# Editing a nanobody against a blue copper protein

The target is a blue (type 1) copper domain-containing protein from Halomicrobium zhouii, possibly one domain of it: MAGCGGGGSSEPQGEVTAEVTLTEDEAFDPLRVHVAEGEAVRWINETGERRTVRANTEVDGSNEWELDLAIEAGETGAHTFQSSGVYSYHDAQDTHFLMCGAVAVGDTSEDDVGSLPCE

The starting binder is a nanobody: QVQLQESGGGTVQPGGSLKLSCSAAPEPGLRIIAMGWFRQAPGQEREFVAGINMALGRAYYADSVKGRFTISRDNAMNAVYLQMNSVKAEDTAVYYCAAIARQRGTTGGKEYNYWGQGTQVTVSS

This is the structural model for those sequences.
């Protein structure tokens, strides 16, 4: 069954260079990470239930983007970032924005990520 | 520590309006993430009324108050307000201001960890 190319998936998977854990205490750890353009972040769902990492463009300084990455309990998911900037997100089940994080990409550093709604 | 001070409680007739205020004084290094209002009537458990994420201004309401109460914030004054319209006898309670506050770069649960002393609201004919 090997040998098929990427198929109909949206974006090619870049090299994973940062990992973020969804903890049992309902947090993204670390709160901020950095990757280069073309690199990916992996989210590891260590909660006991399905969780969804969702883009939150309402955060000041965040680039416009879309993400709705569903991750089953104990599984992982990843997203490759193509352009420099800040990309903020939250847990989709958290309608109060108390579980959130951000990715700094390329020329942007973690220190350039301003205050997040959950910190 | 975060010091919370409620005001605006009192007696109001059914169908009337009342506005509650809460100001917050966090210690240096703490950021208030969310503020909200809870209430407790005699013989009842304390219940959530309304909350607001301070950074985003997103408001959340218990079903029992949706459409009648509005929570708003004033980040310059470090304050939140609860506008209570079309009040009912069931709204009689002590109303508590509450906050979630953390140091920047830390995370935690969704529990309100700072509380005011409460202000009485009485709806009576």
């Amino acid at each position: 069954m090997a040998g098929c190319g990427g198929g109909g998936s949206s974006e090619p998977q870049g090299e994973v260079t940062a990992e973020v854990t969804l903890t049992e205490d309902e947090a993204f750890d670390p709160l901020r990470v950095h990757v280069a353009e073309g690199e990916a972040v992996r989210w590891i769902n260590e909660t006991g239930e399905r969780r969804t990492v969702r883009a939150n463009t309402e955060v000041d300084g965040s680039n416009e983007w879309e993400l709705d990455l569903a991750i089953e309990a104990g599984e992982t998911g990843a997203h490759t970032f193509q352009s420099s900037g800040v990309y903020s997100y939250h847990d989709a089940q958290d309608t109060h924005f108390l579980m959130c994080g951000a990715v700094a990409v390329g020329d942007t550093s973690e220190d350039d990520v301003g205050s997040l709604p959950c910190e | 520590q975060v010091q919370l001070q409620e005001s605006g409680g009192g007696t109001v007739q059914p169908g009337g309006s009342l506005k509650l205020s809460c100001s917050a004084a966090p210690e240096p290094g703490l950021r208030i993430i969310a503020m909200g209002w809870f209430r407790q009537a005699p013989g009842q458990e304390r219940e959530f009324v309304a909350g607001i994420n301070m950074a985003l201004g997103r408001a959340y309401y218990a079903d029992s108050v949706k459409g009648r109460f509005t929570i708003s914030r004033d980040n310059a004054m470090n304050a939140v307000y609860l506008q209570m319209n079309s009040v009912k006898a069931e709204d009689t309670a002590v109303y508590y201001c509450a906050a979630i506050a953390r140091q920047r770069g830390t995370t935690g649960g969704k529990e309100y960890n700072y509380w005011g002393q409460g202000t009485q609201v009485t709806v009576s004919s």

Numbering is sequential along each chain, not by an antibody scheme. The site mixes acidic residues (Asp25, Glu26, Glu58, Asp91, Asp94) with the His96–Phe97–Leu98 loop and the Pro117–Cys118–Glu119 tail. The binder's CDR1 meets the tail, CDR2 meets His96, Phe97, Pro117 and Glu58, and CDR3 reaches Leu98, Glu26 and the tail.

All structures and effects of edits are computational predictions, not measurements. Each trial edits the template, meaning the best design so far.

## Trial 1: I33T/G105I

What follows from threonine in CDR1 and isoleucine in CDR3?

Prediction: Binding is reduced. Like Ile33, Thr33 rests against target Cys118 and Glu119, and it adds a hydrogen bond to the Glu119 backbone. Ile105, like the glycine, only grazes Glu119. Lost hydrophobic bulk or loop flexibility could be responsible.

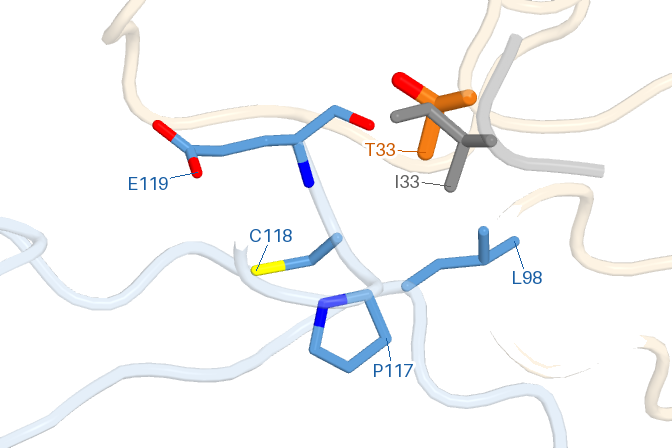
I33T near target Leu98 and Pro117–Glu119, with the old side chain gray, the new one orange and target residues blue. Throughout, dashed lines are the polar contacts of just the one model drawn; the text counts only contacts that most of the models share.

## Trial 2: I33L/T107N

How do leucine at 33 and asparagine at 107 fare?

Prediction: The pair is beneficial and becomes the template. Leu33 keeps the tail contacts and also reaches target Leu98, a natural hydrophobic partner. In CDR3, Asn107 trades threonine's packing on target Leu31 for a hydrogen bond to the Phe28 backbone. Either edit could contribute.

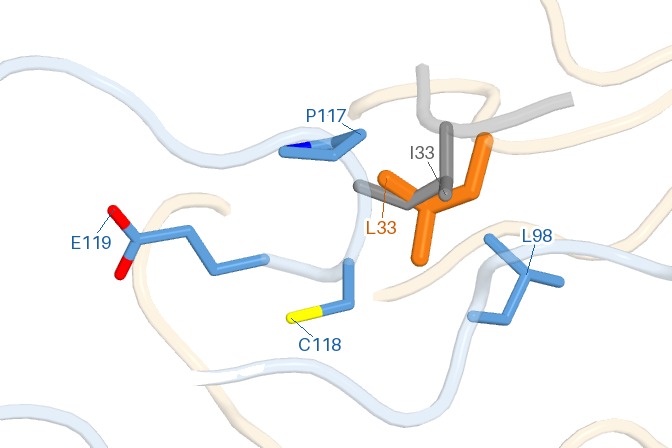
I33L beside target Leu98, Cys118 and Glu119.

## Trial 3: G109K

What does a lysine do at this CDR3 position?

Prediction: Binding is improved, and Lys109 is carried forward. Gly109 has no steady contact, whereas lysine lies against target Asp25. A long, positive side chain plausibly suits this acidic patch, though no salt bridge appears here.

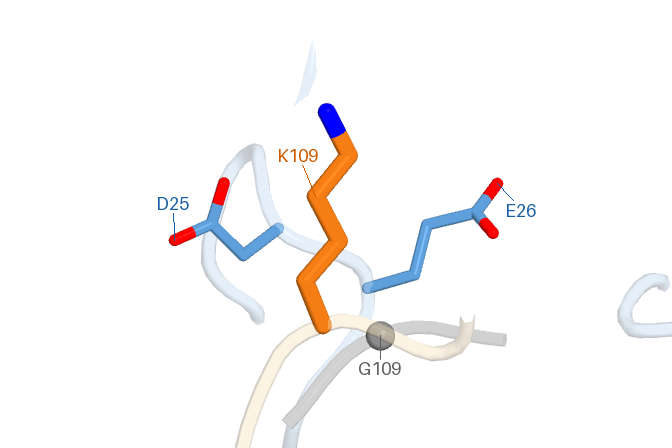
G109K with target Asp25 and Glu26.

## Trial 4: N53D/I100E

What happens with acids in CDR2 and CDR3?

Prediction: A large loss results, with no reliable binding pose. In the template, Asn53 hydrogen-bonds to the backbone of target His96 and Phe97, and Ile100 sits against Leu98. Aspartate lacks asparagine's donor group, and glutamate is a poor partner for leucine, so both edits are suspects.

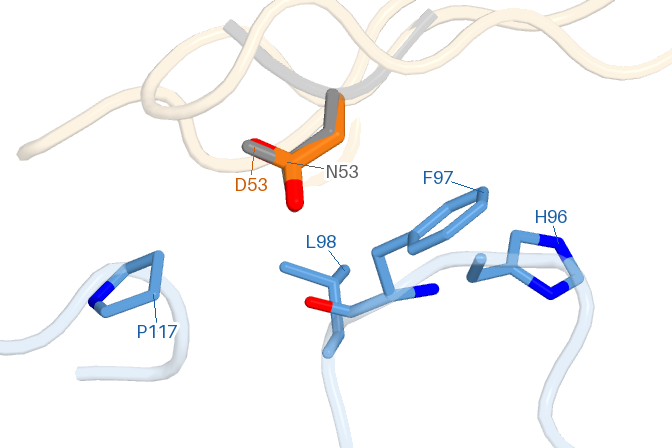
N53D, laid onto the template's pose, with target His96, Phe97, Leu98 and Pro117.

## Trial 5: L33I

Does it matter which isomer occupies position 33?

Prediction: Isoleucine underperforms in silico. It still meets target Cys118 and Glu119 but loses Leu98, while binder Tyr112 leaves target His96 and several hydrogen bonds rearrange. In this template, leucine's shape seems better at bridging the loop and tail.

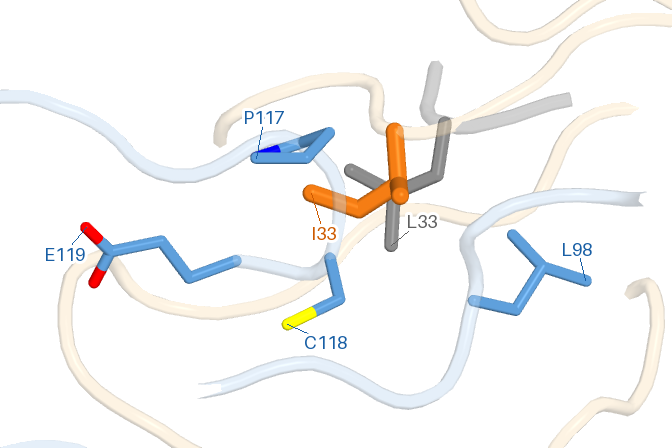
L33I with target Leu98 and Pro117–Glu119.

## Trial 6: A34V

What about a larger residue next door in CDR1?

Prediction: The edit is unfavorable. Val34 packs against target Leu98, which alanine only brushes, but binder Arg31 loses its hydrogen bond to target Ser115. The extra bulk may nudge CDR1, so added contact need not help.

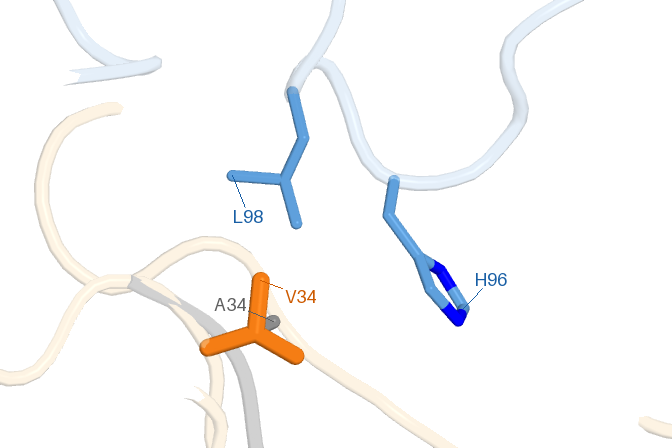
A34V near target His96 and Leu98.

## Trial 7: A55I/T106E/G108K/Y112F

How does one CDR2 edit combine with three in CDR3?

Prediction: Binding is greatly reduced. Ile55 lies on target Pro117 as alanine does, and Glu106 and Lys108 stay peripheral. Phe112 lacks tyrosine's contact with target His96. Binder Ile100 also leaves target Leu98, and binder Arg102 loses its bond to the target Cys118 backbone. CDR3 seems unsettled, but no single edit can be blamed.

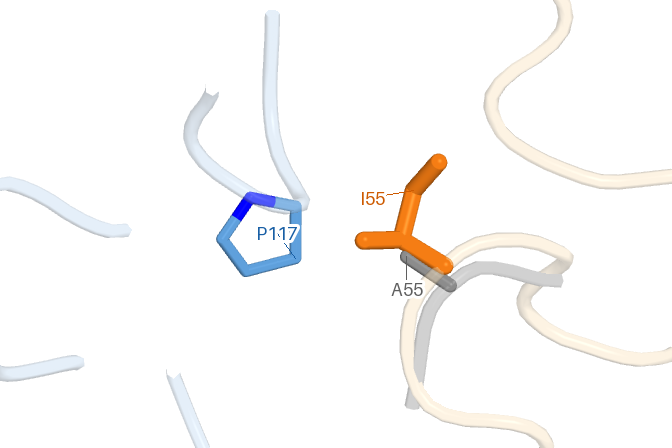
A55I against target Pro117.

## Trial 8: L33I/L56D/I100L/G108L

What comes of editing all three CDRs together?

Prediction: The set is strongly deleterious, and the pose shifts. Leu56 covers target Glu58, Val59, Phe97 and Pro117; Asp56 keeps only Pro117 and bonds to target Asn56. Ile33 and Leu100 both lose target Leu98, which Leu108 now meets. Binder Asn53 lets go of target His96 and Phe97. Stripping hydrophobic cover from Phe97 is one possible cause.

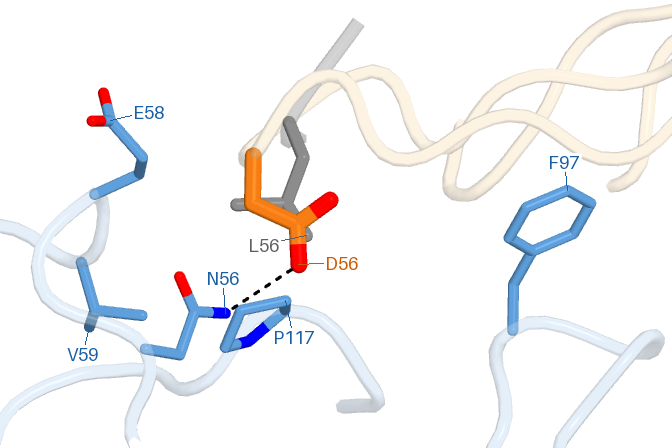
L56D among target Asn56, Glu58, Val59, Phe97 and Pro117.

## Trial 9: G105R

What does arginine do beside the target's tail?

Prediction: Binding is essentially unchanged, and the template stays. Gly105 and Arg105 make the same backbone-to-backbone hydrogen bond with target Glu119, which needs no particular side chain.

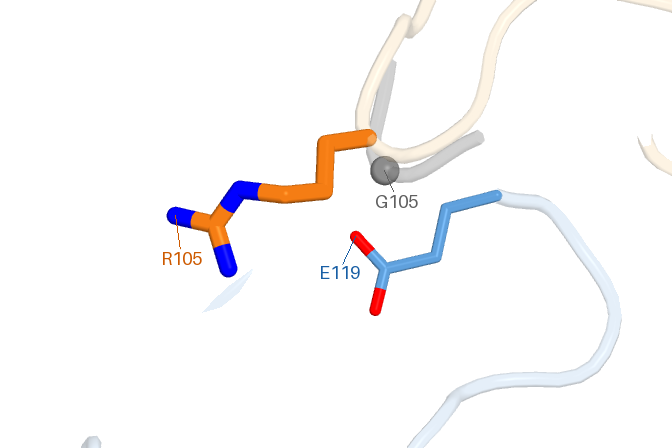
G105R beside target Glu119.

## Trial 10: L33I/A34V/Y60T/K110R

How do two familiar CDR1 edits behave alongside edits at 60 and 110?

Prediction: The combination outperforms in silico and becomes the template, although L33I and A34V each lose alone. Ile33 now reaches target Leu98, and Val34 meets both His96 and Leu98. In CDR2, Thr60 gives up tyrosine's packing on His96, which the binder's framework Phe48 now contacts. Binder Arg102 gains a bond to the target Leu98 backbone.

In CDR3, Arg110 loses lysine's salt bridges to target Glu26 and Asp94. The smaller residue at 60 may let the target loop settle differently, but the credit belongs to the set.

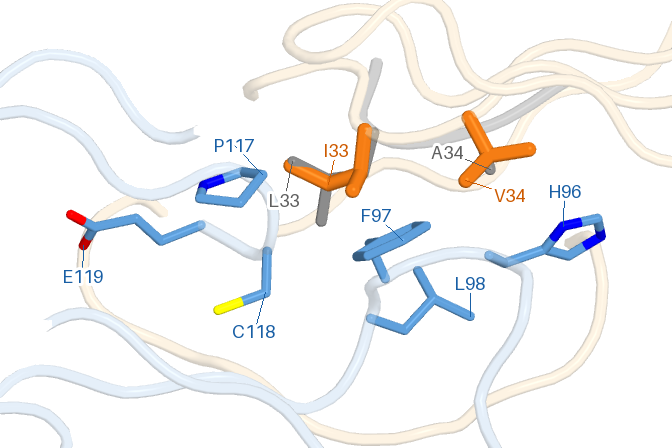
L33I and A34V with target His96–Leu98 and Pro117–Glu119.

## Trial 11: K109P

What is the effect of proline at 109?

Prediction: Binding is reduced. In this template, Lys109 forms a salt bridge with target Asp91, lies against Glu26 and Asp94, and bonds backbone to backbone with Glu26, despite nearby target Arg51. Proline, with neither charge nor backbone NH, makes no lasting contact. Binder Arg110 takes over Glu26, but binder Asn107 loses target Phe28 and Leu31.

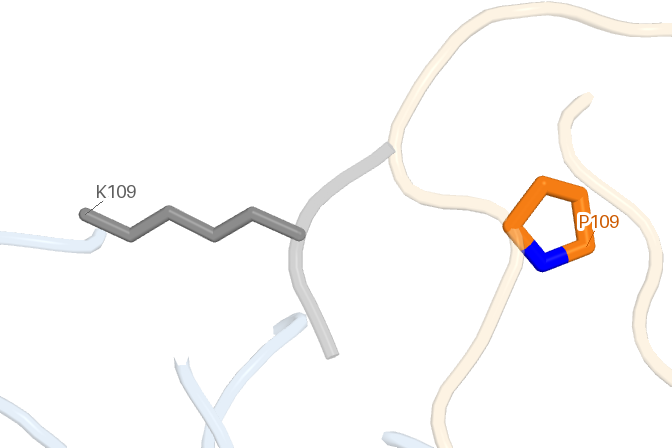
K109P, with the template laid onto the new pose and no target residue close enough to draw.

## Trial 12: N53L/T60N

What if CDR2 takes leucine at 53 and asparagine at 60?

Prediction: The pair is highly unfavorable. Leu53 touches target Phe97 and Pro117 but cannot reproduce asparagine's hydrogen bonds to the His96 and Pro117 backbone. Asn60 loses threonine's faint contacts, and binder Val34 and Leu56 slip off the target loop. The missing hydrogen bonds are a plausible cause, though T60N may contribute.

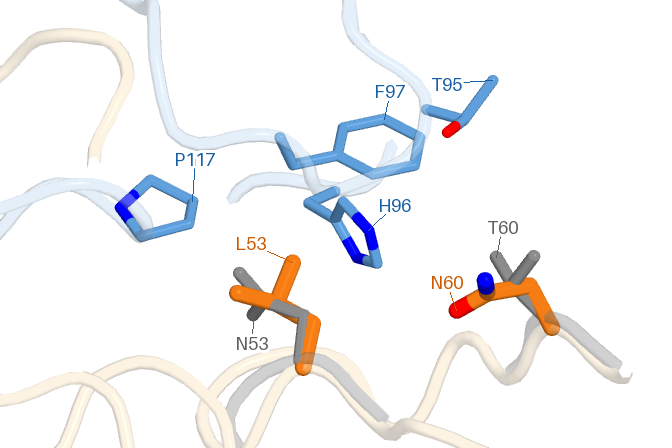
N53L and T60N with target Thr95, His96, Phe97 and Pro117.

## Trial 13: T60D

How does aspartate compare with threonine at 60?

Prediction: The loss is large. Both residues only skim target Thr95 and His96, though binder Tyr112 loses its hydrogen bond to His96. The contacts hardly explain so large an effect; negative charge near an acidic target may be costly.

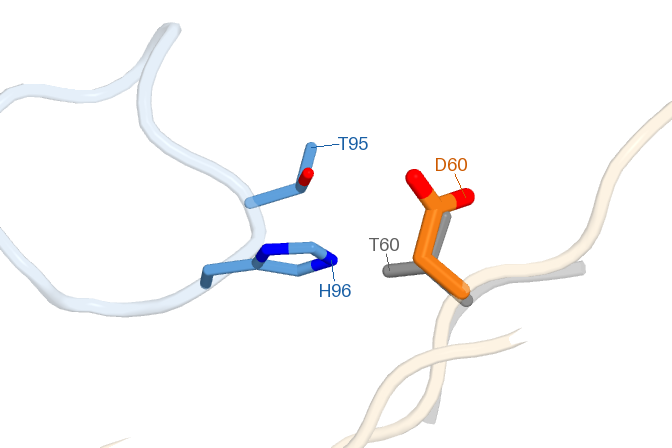
T60D near target Thr95 and His96.

## Trial 14: K109G

What happens when 109 returns to glycine?

Prediction: The edit is deleterious. Gly109 makes a backbone bond with target Asp25 but loses the Asp91 salt bridge and the Glu26 and Asp94 contacts. Binder Arg110 again moves to Glu26, while binder Asn107, Gly108 and Tyr112 lose hydrogen bonds. Since flexible glycine and rigid proline both fall short, the lysine side chain probably matters.

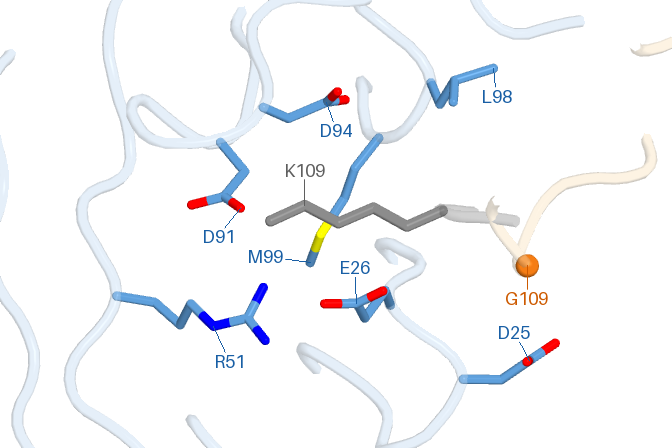
K109G with target Asp25, Glu26, Arg51, Asp91 and Asp94.

## Trial 15: N53R

What does arginine do in place of Asn53?

Prediction: Binding is sharply reduced, and no dependable pose emerges. Arginine can donate hydrogen bonds, but is probably too long for the spot where asparagine meets the target His96 and Pro117 backbone.

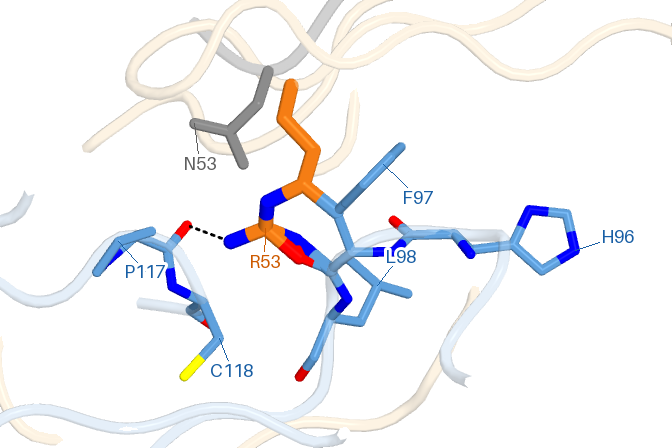
N53R with target His96–Leu98, Pro117 and Cys118.

## The final design

The best design comes from trial 10: QVQLQESGGGTVQPGGSLKLSCSAAPEPGLRIIVMGWFRQAPGQEREFVAGINMALGRATYADSVKGRFTISRDNAMNAVYLQMNSVKAEDTAVYYCAAIARQRGTNGKREYNYWGQGTQVTVSS

It carries A34V/Y60T/T107N/G109K/K110R, with position 33 back at isoleucine. Its predicted binding is much improved over the start, and the modelled interface is moderately confident.

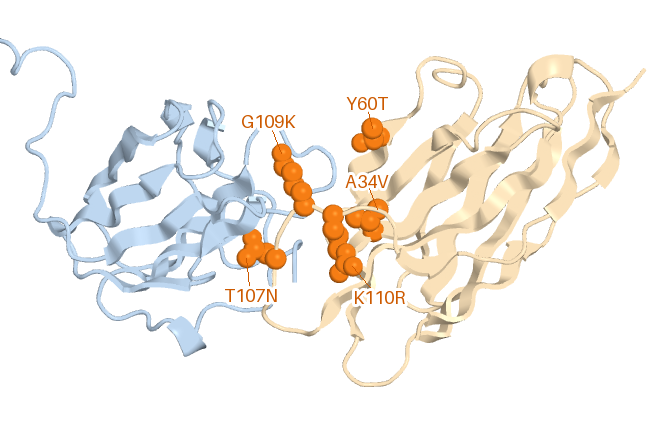
The final complex, with the target pale blue, the binder pale orange and side chains that differ from the start as orange spheres.

## What this target wants

The predictions favor hydrophobic cover over the target's His96–Leu98 loop and its tail, supplied by binder Ile33, Val34, Phe48, Leu56 and Ile100, with Tyr112 on His96. The preferred shapes at 33 and 34 depend on the rest of the design.

They also favor hydrogen bonds to the target backbone, from binder Asn53, Arg102 and Asn107. Every variant replacing Asn53 fares much worse, though only arginine is tested alone. Positive charge suits particular spots: binder Lys109 at target Asp91, and binder Arg58, never edited, at target Glu58. Position 105 accepts arginine without a predicted gain.

The predictions argue against aspartate at 60, arginine at 53, and glycine or proline at 109. Acids at 53, 56, 100 and 106 also look risky, but appear only in combined edits.